The target is phosphoserine phosphatase from Sulfitobacter sp., possibly a single domain of it, and the starting design is a 76-residue minibinder. All structures and binding effects here are computed, and none has been measured.

Target sequence: MNGEIDFAAALKSRVALLKDLPEAALKEAATGIRLMPGAAVLVATLRAHGAYVALATGGFSVFVRHLQTRLEFDAVFANELIVDGGRLTGEVREPILTRESKRDALTSLAAKQDIPLGSTLAVGDGANDLPMLETAGLGVAFRAKPVVAKRAVHRIDHCDLTALLYAQGYRAAELSAV

Starting design: MSIIVFPPDPPLEIGKQVFEFIDEVYKDFPSRNNSDDDVKVRFSLDGRDFLIVYTGDSIRLISPDGEYVVAAYFPQ

The binder's first strand lies between two target strands, making backbone hydrogen bonds with target Tyr52, Ala54 and Ala56 on one side and Leu121 and Val123 on the other. Its first helix rests on the target around Leu138, Ala167 and Gln168, while later strands and loops reach target Tyr166, Gly169 and Ala172. Each step applies one or more substitutions to the parent, meaning the best design so far.

## Step 1

Ser2Asp leaves predicted binding about the same, and the parent stays. In the first strand, Ser2 hydrogen-bonds to target Lys102, Asp129 and the backbone of Ala56. Aspartate loses these bonds and sits near the like charges of target Asp125 and Asp129. That looks unfavorable, so the contacts do not explain the tie.

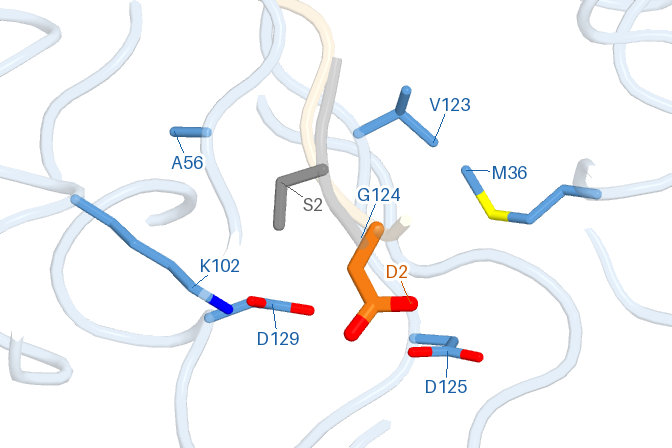
Ser2Asp near target Lys102, Asp125 and Asp129, with the old side chain gray, the new one orange and target residues blue. In every panel, a dashed line is a polar contact in that particular model; the text follows the consensus of the predictions, so the two can differ.

## Step 2

Phe50Ser is predicted to weaken binding and is dropped. Phe50, in the third strand, only grazes target Tyr166, Ala167 and Gly169, yet the model cannot place the variant reliably. The ring may matter more for supporting the binder's own fold.

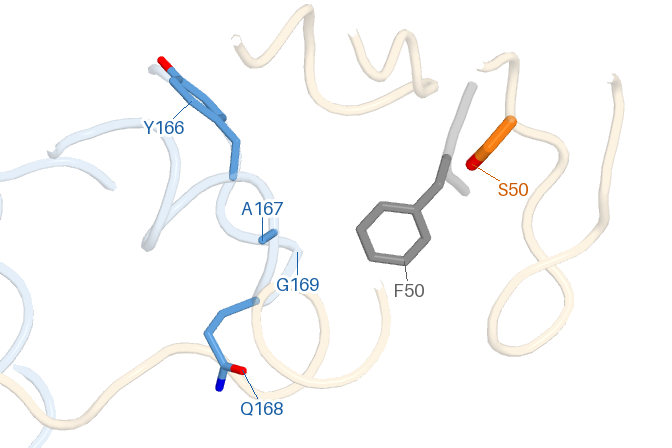
Phe50Ser overlaid on the parent's pose, near target Tyr166, Ala167 and Gly169.

## Step 3

With Ile4Tyr, Lys16Glu and Arg48Leu, the design is less likely to bind, by the model, and is set aside. Its pose is uncertain. In the parent, Ile4 packs against target Leu106 and Met132, Lys16 against target Leu138, and Arg48 hydrogen-bonds to the backbone of target Gly169. Leucine cannot supply that side-chain bond, but any of the three could be responsible.

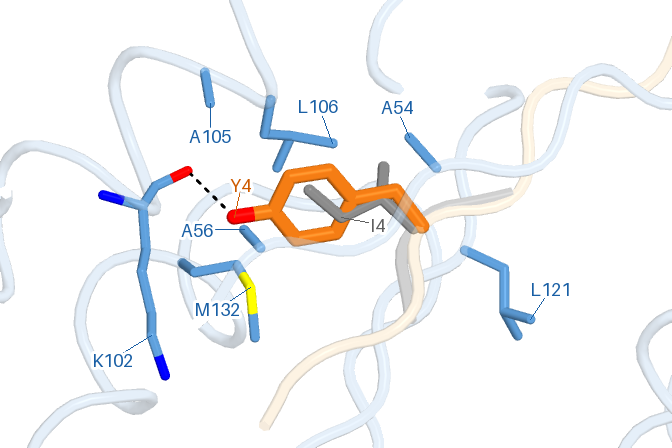
Ile4Tyr among target Ala54, Leu106 and Met132.

## Step 4

Ile3Thr, Leu12Phe and Ser63Gly together are inferior by the score and are not kept. No dependable pose emerges. Threonine brings a hydroxyl to where Ile3 meets nonpolar target Met36 and Val43, and phenylalanine adds bulk where Leu12 meets target Leu121 and Gln168; either could hurt. Ser63 hardly reaches the target.

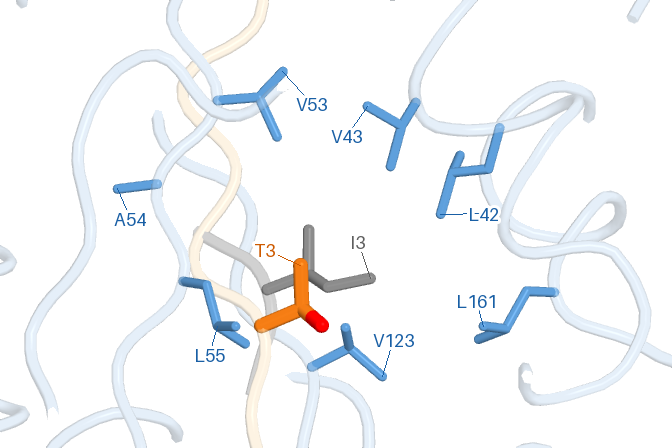
Ile3Thr among target Val43, Leu55 and Val123.

## Step 5

Predicted binding is stronger with Pro11Arg, Ile59Val and Tyr73Ser, and this becomes the parent. Pro11, in the first helix, only brushes target Gln168. Arginine lies against target Gln168 and Tyr170, hydrogen-bonds to the Gly169 backbone and forms a salt bridge with Glu174. Ser73 hydrogen-bonds to target Asp157 and His158, where tyrosine had no stable contact. Position 59 has none before or after. Both new polar attachments plausibly help, though neither is tested alone.

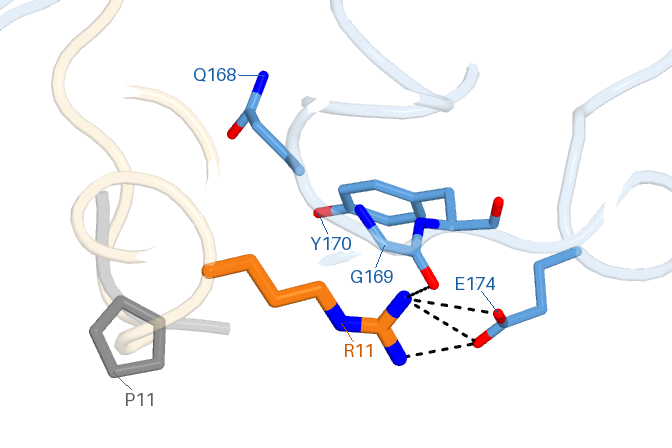
Pro11Arg with target Gln168, Gly169, Tyr170 and Glu174.

## Step 6

Leu12Glu, Phe19Leu and Glu67Leu are predicted to weaken binding greatly, so the parent stands. The variant has no trustworthy pose. In the parent, Leu12 now sits on target Ser119, Thr120 and Leu138, and Phe19 covers target Leu138, His154, Ile156, Leu164 and Ala167. Charging one and shrinking the other probably undermines the helix's hydrophobic face. Glu67 is peripheral.

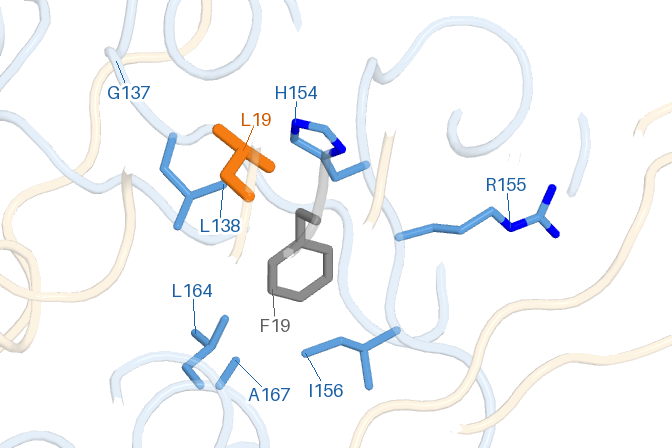
Phe19Leu overlaid on the parent's pose, near target Leu138, Ile156 and Leu164.

## Step 7

The combination of Ile4Met, Phe6Asp and Val70Leu is inferior by the score and is discarded. All three new residues touch the target only lightly. Position 4 loses its backbone bond to target Ala54, and position 70 its packing on target Ala163. Asp6 gives up the backbone bond to target Tyr52 and the ring's packing against Leu106, Leu109 and Ala110, a greasy surface that probably suits a carboxylate poorly.

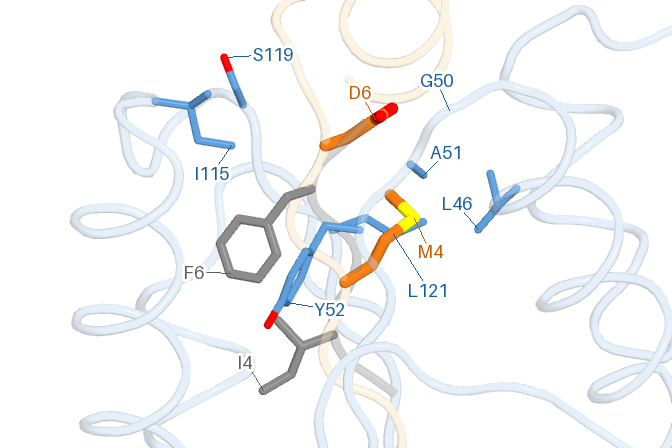
Ile4Met and Phe6Asp near target Ala51, Tyr52, Ile115 and Leu121.

## Step 8

Asp9Thr, Glu20Val and Ser63Phe make the design much less likely to bind, by the model, and none is retained. In the parent, Asp9 hydrogen-bonds to target Tyr170, Glu20 skims target His154 and Ser63 now rests on target Tyr166. The variant cannot be placed with confidence, and these modest contacts do not readily explain so large a drop.

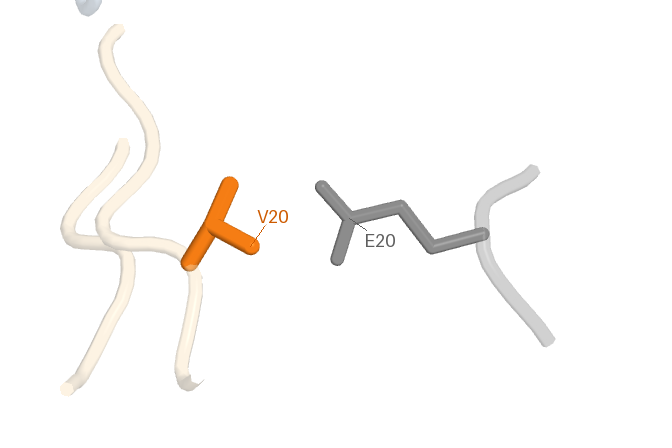
Glu20Val overlaid on the parent's pose, with no target residue close enough to draw.

## Step 9

Predicted binding is far weaker after Val5Glu, Phe6Asn and Arg11Phe, which are rejected. The pose is unresolved, but the chemistry suggests several costs. Glutamate puts a charge where Val5 meets target Leu46, Val53 and Leu121, asparagine removes the Phe6 ring, and Phe11 cannot form a salt bridge with target Glu174.

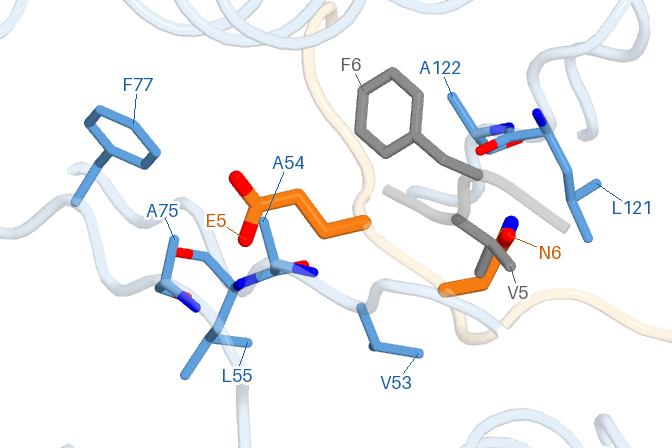
Phe6Asn and Val5Glu overlaid on the parent's pose, near target Val53, Leu55 and Leu121.

## Step 10

Ile4Arg, Ser63Gln and Val70Ile are predicted to weaken binding, and the parent is unchanged. Arg4 leaves target Leu106 and Met132, hydrogen-bonds to Gln168 and pairs with the Leu121 backbone, the partner of binder Val5 in the parent. Binder Ile3 moves onto target Leu106, suggesting that the strand has slipped out of register. Gln63 bonds to the backbone of target Tyr166 and Tyr170, and Ile70 adds target Ala167, evidently without making up the loss.

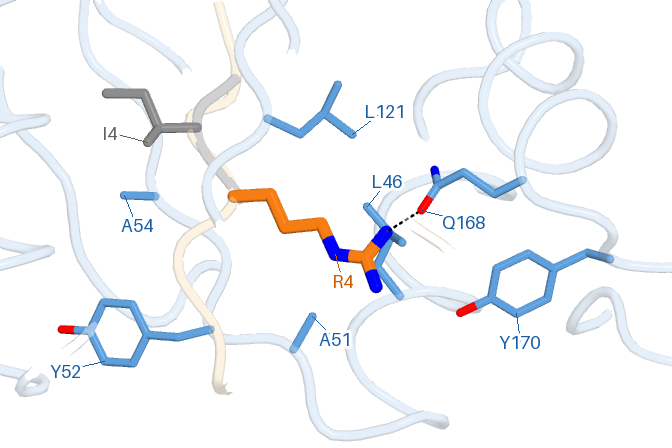
Ile4Arg with target Leu46, Ala51, Leu121 and Gln168.

## Step 11

A design carrying Ile4Val, Lys16Tyr and Glu67Met is inferior by the score and goes no further. Its placement is doubtful. Valine offers target Leu106 and Met132 less surface, and tyrosine removes the amine with which Lys16 now reaches the backbone of target Gly118. Glu67 scarcely meets the target. The individual effects cannot be separated.

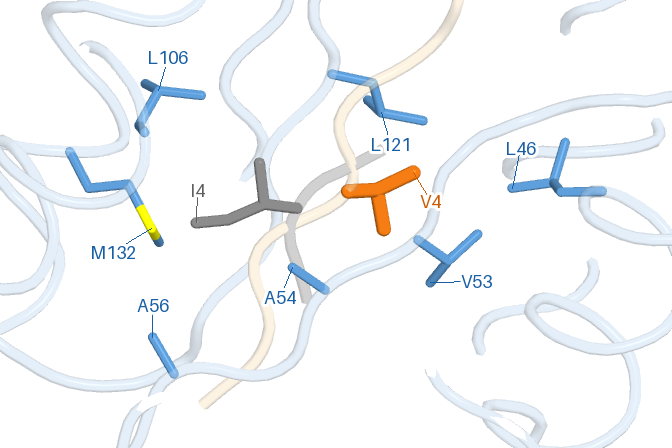
Ile4Val among target Ala54, Leu106 and Met132.

## Step 12

Val18Ser, Glu67Gln and Ser73Arg leave the design far less likely to bind, by the model, and are abandoned. There is no reliable pose to inspect. Serine may be too small and polar to replace Val18 against target Ala167, and arginine may be too long to repeat the bonds from Ser73 to target Asp157 and His158.

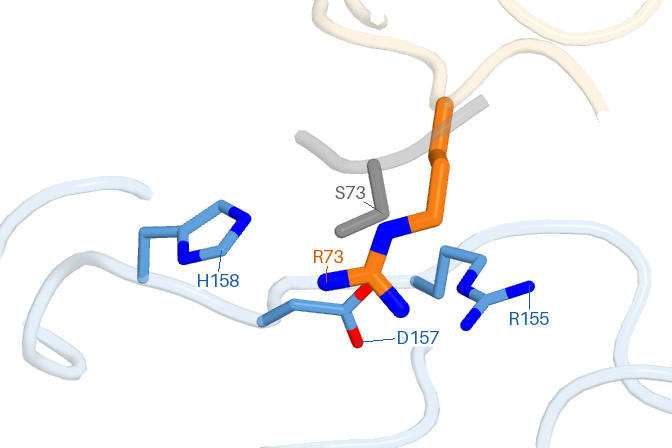
Ser73Arg overlaid on the parent's pose, near target Arg155, Asp157 and His158.

## Step 13

Ile3Leu is about level by the score and is not adopted. Leucine keeps the packing on target Met36 and Val43 and the backbone bond to Val123, and also reaches target Leu55 and Phe73. This pocket appears to accept either aliphatic shape.

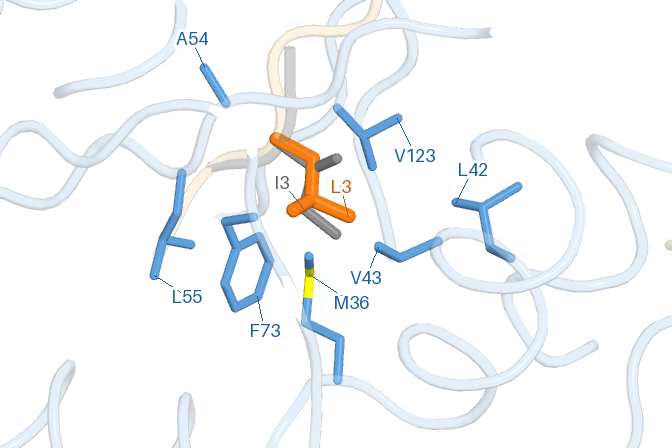
Ile3Leu among target Met36, Val43, Leu55 and Phe73.

## Step 14

Val5Ser is predicted to strengthen binding and is carried forward. Serine gives up valine's packing on target Leu46 and Val53, but keeps both the packing and the backbone bond with Leu121. Its hydroxyl adds a hydrogen bond to the backbone of target Tyr52, and binder Phe6 gains contact with target Gln113. A small, neutral side chain may let position 5 hold both flanking target strands.

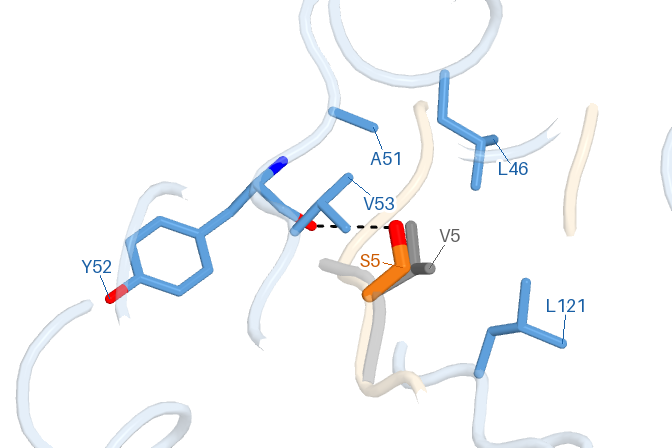
Val5Ser with target Leu46, Tyr52, Val53 and Leu121.

## Step 15

With Ser2Trp, Pro8Leu and Lys16Ile, predicted binding is much weaker, and the parent is retained. The model finds no convincing pose. Tryptophan may crowd the polar site at target Lys102 and Asp129, leucine is less rigid than Pro8 beside target Ala51, and isoleucine cannot make lysine's bond to target Gly118.

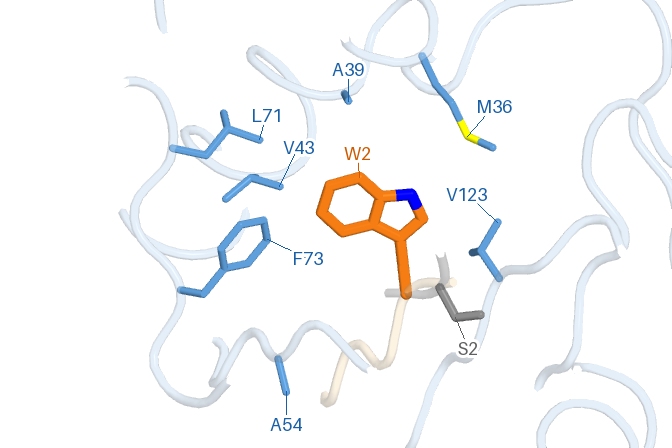
Ser2Trp among target Met36, Val43, Phe73 and Val123.

## Step 16

Pro64Val, Val69Ile and Val70Pro are far superior by the score and give a new parent. Position 64, in the fourth strand, moves from target Arg171 to Tyr166 and Gly169. Position 69 leaves target Ala163, packs on Ala172 and bonds through its backbone to Tyr166. Position 70 makes only slight contact before and after. Elsewhere, binder Gly15 gains a backbone bond with target Ala167, while Ser73 loses bonds to target Asp157 and His158. Exchanging prolines probably reshapes this segment, but the credit belongs to the set.

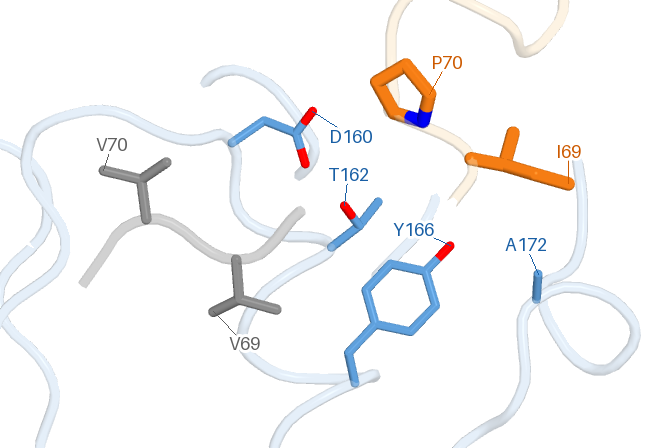
Val69Ile and Val70Pro, with the old binder overlaid on the new pose, near target Asp160, Thr162, Tyr166 and Ala172.

## Step 17

Pro7Tyr, Pro8Arg and Ala71Leu leave predicted binding essentially unchanged and are not taken up. Tyr7 trades target Leu121 for Leu46 and a backbone bond to Ser119. Arg8 trades target Ala51 for Ile115 and a bond to the Gln113 backbone. Leu71 adds target Pro37 and Gly38 but loses its backbone bond to Asp160. Binder Ser5 also loses its bond to target Tyr52, so gains and losses may cancel.

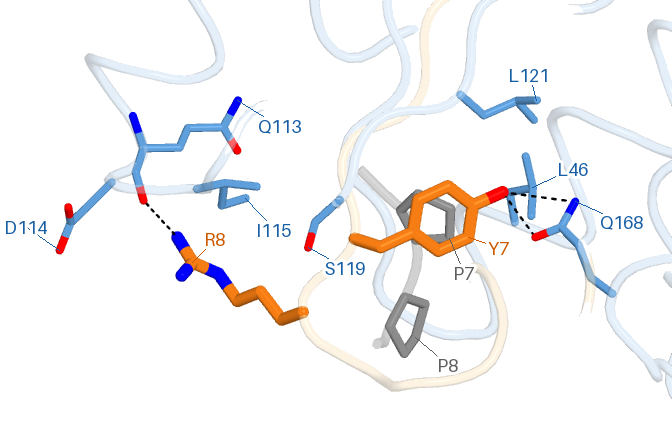
Pro7Tyr and Pro8Arg with target Leu46, Gln113, Ile115 and Ser119.

## Step 18

Leu12Asp alone makes the design much less likely to bind, by the model, and is not kept. No secure pose remains. Leu12 packs against target Ser119, Thr120 and Leu138, where a short, charged side chain would probably be buried without a partner. The designs containing Glu12 or Phe12 also fare worse, consistent with a need for both nonpolar character and fit.

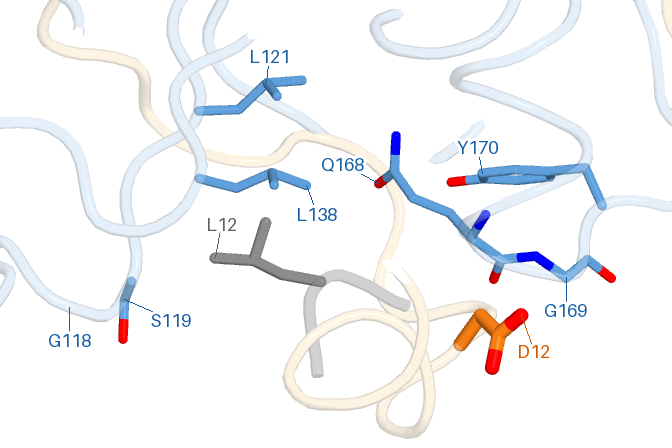
Leu12Asp overlaid on the parent's pose, near target Ser119, Leu121 and Leu138.

## What the target favors

The best design comes from step 16 and carries Val5Ser, Pro11Arg, Ile59Val, Pro64Val, Val69Ile, Val70Pro and Tyr73Ser. Its predicted binding is far stronger than the starting design's, and its interface is modelled with confidence.

Final design: MSIISFPPDPRLEIGKQVFEFIDEVYKDFPSRNNSDDDVKVRFSLDGRDFLIVYTGDSVRLISVDGEYIPAASFPQ

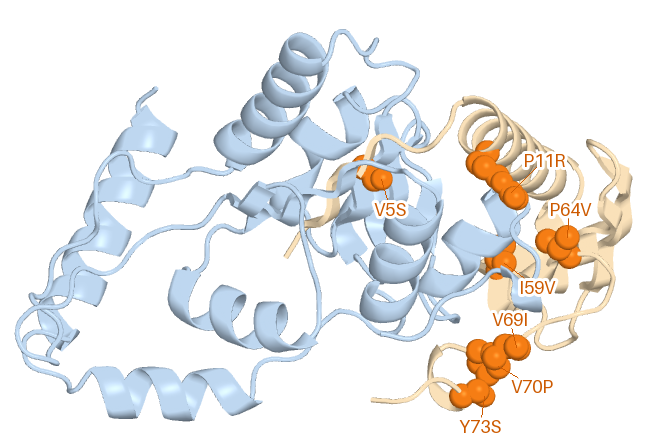
The final complex, with the target pale blue, the binder pale orange and side chains that differ from the start as orange spheres.

The predictions favor a first strand held in register between the target's strands. On the binder, that means isoleucine or leucine at position 3, a small hydrogen-bonding serine at 5, and hydrophobic Ile4 and Phe6 facing the target helix around Leu106 and Leu109. Every design replacing Ile4 or Phe6 fares worse, though always with other substitutions present.

On the binder's helix, the predictions favor Leu12 and Phe19 against target Leu138, Val18 against target Ala167, Lys16 reaching target Gly118 and Arg11 paired with target Glu174. Binder Val64 and Ile69, introduced with Pro70, provide aliphatic packing around target Tyr166 and Ala172.

The clearest things to avoid, each tested alone, are aspartate at binder position 12 and serine in place of Phe50. Grouped substitutions also argue against charges at positions 4 to 6. Extra contacts do not by themselves improve predicted binding, particularly when they come at the cost of existing strand pairing.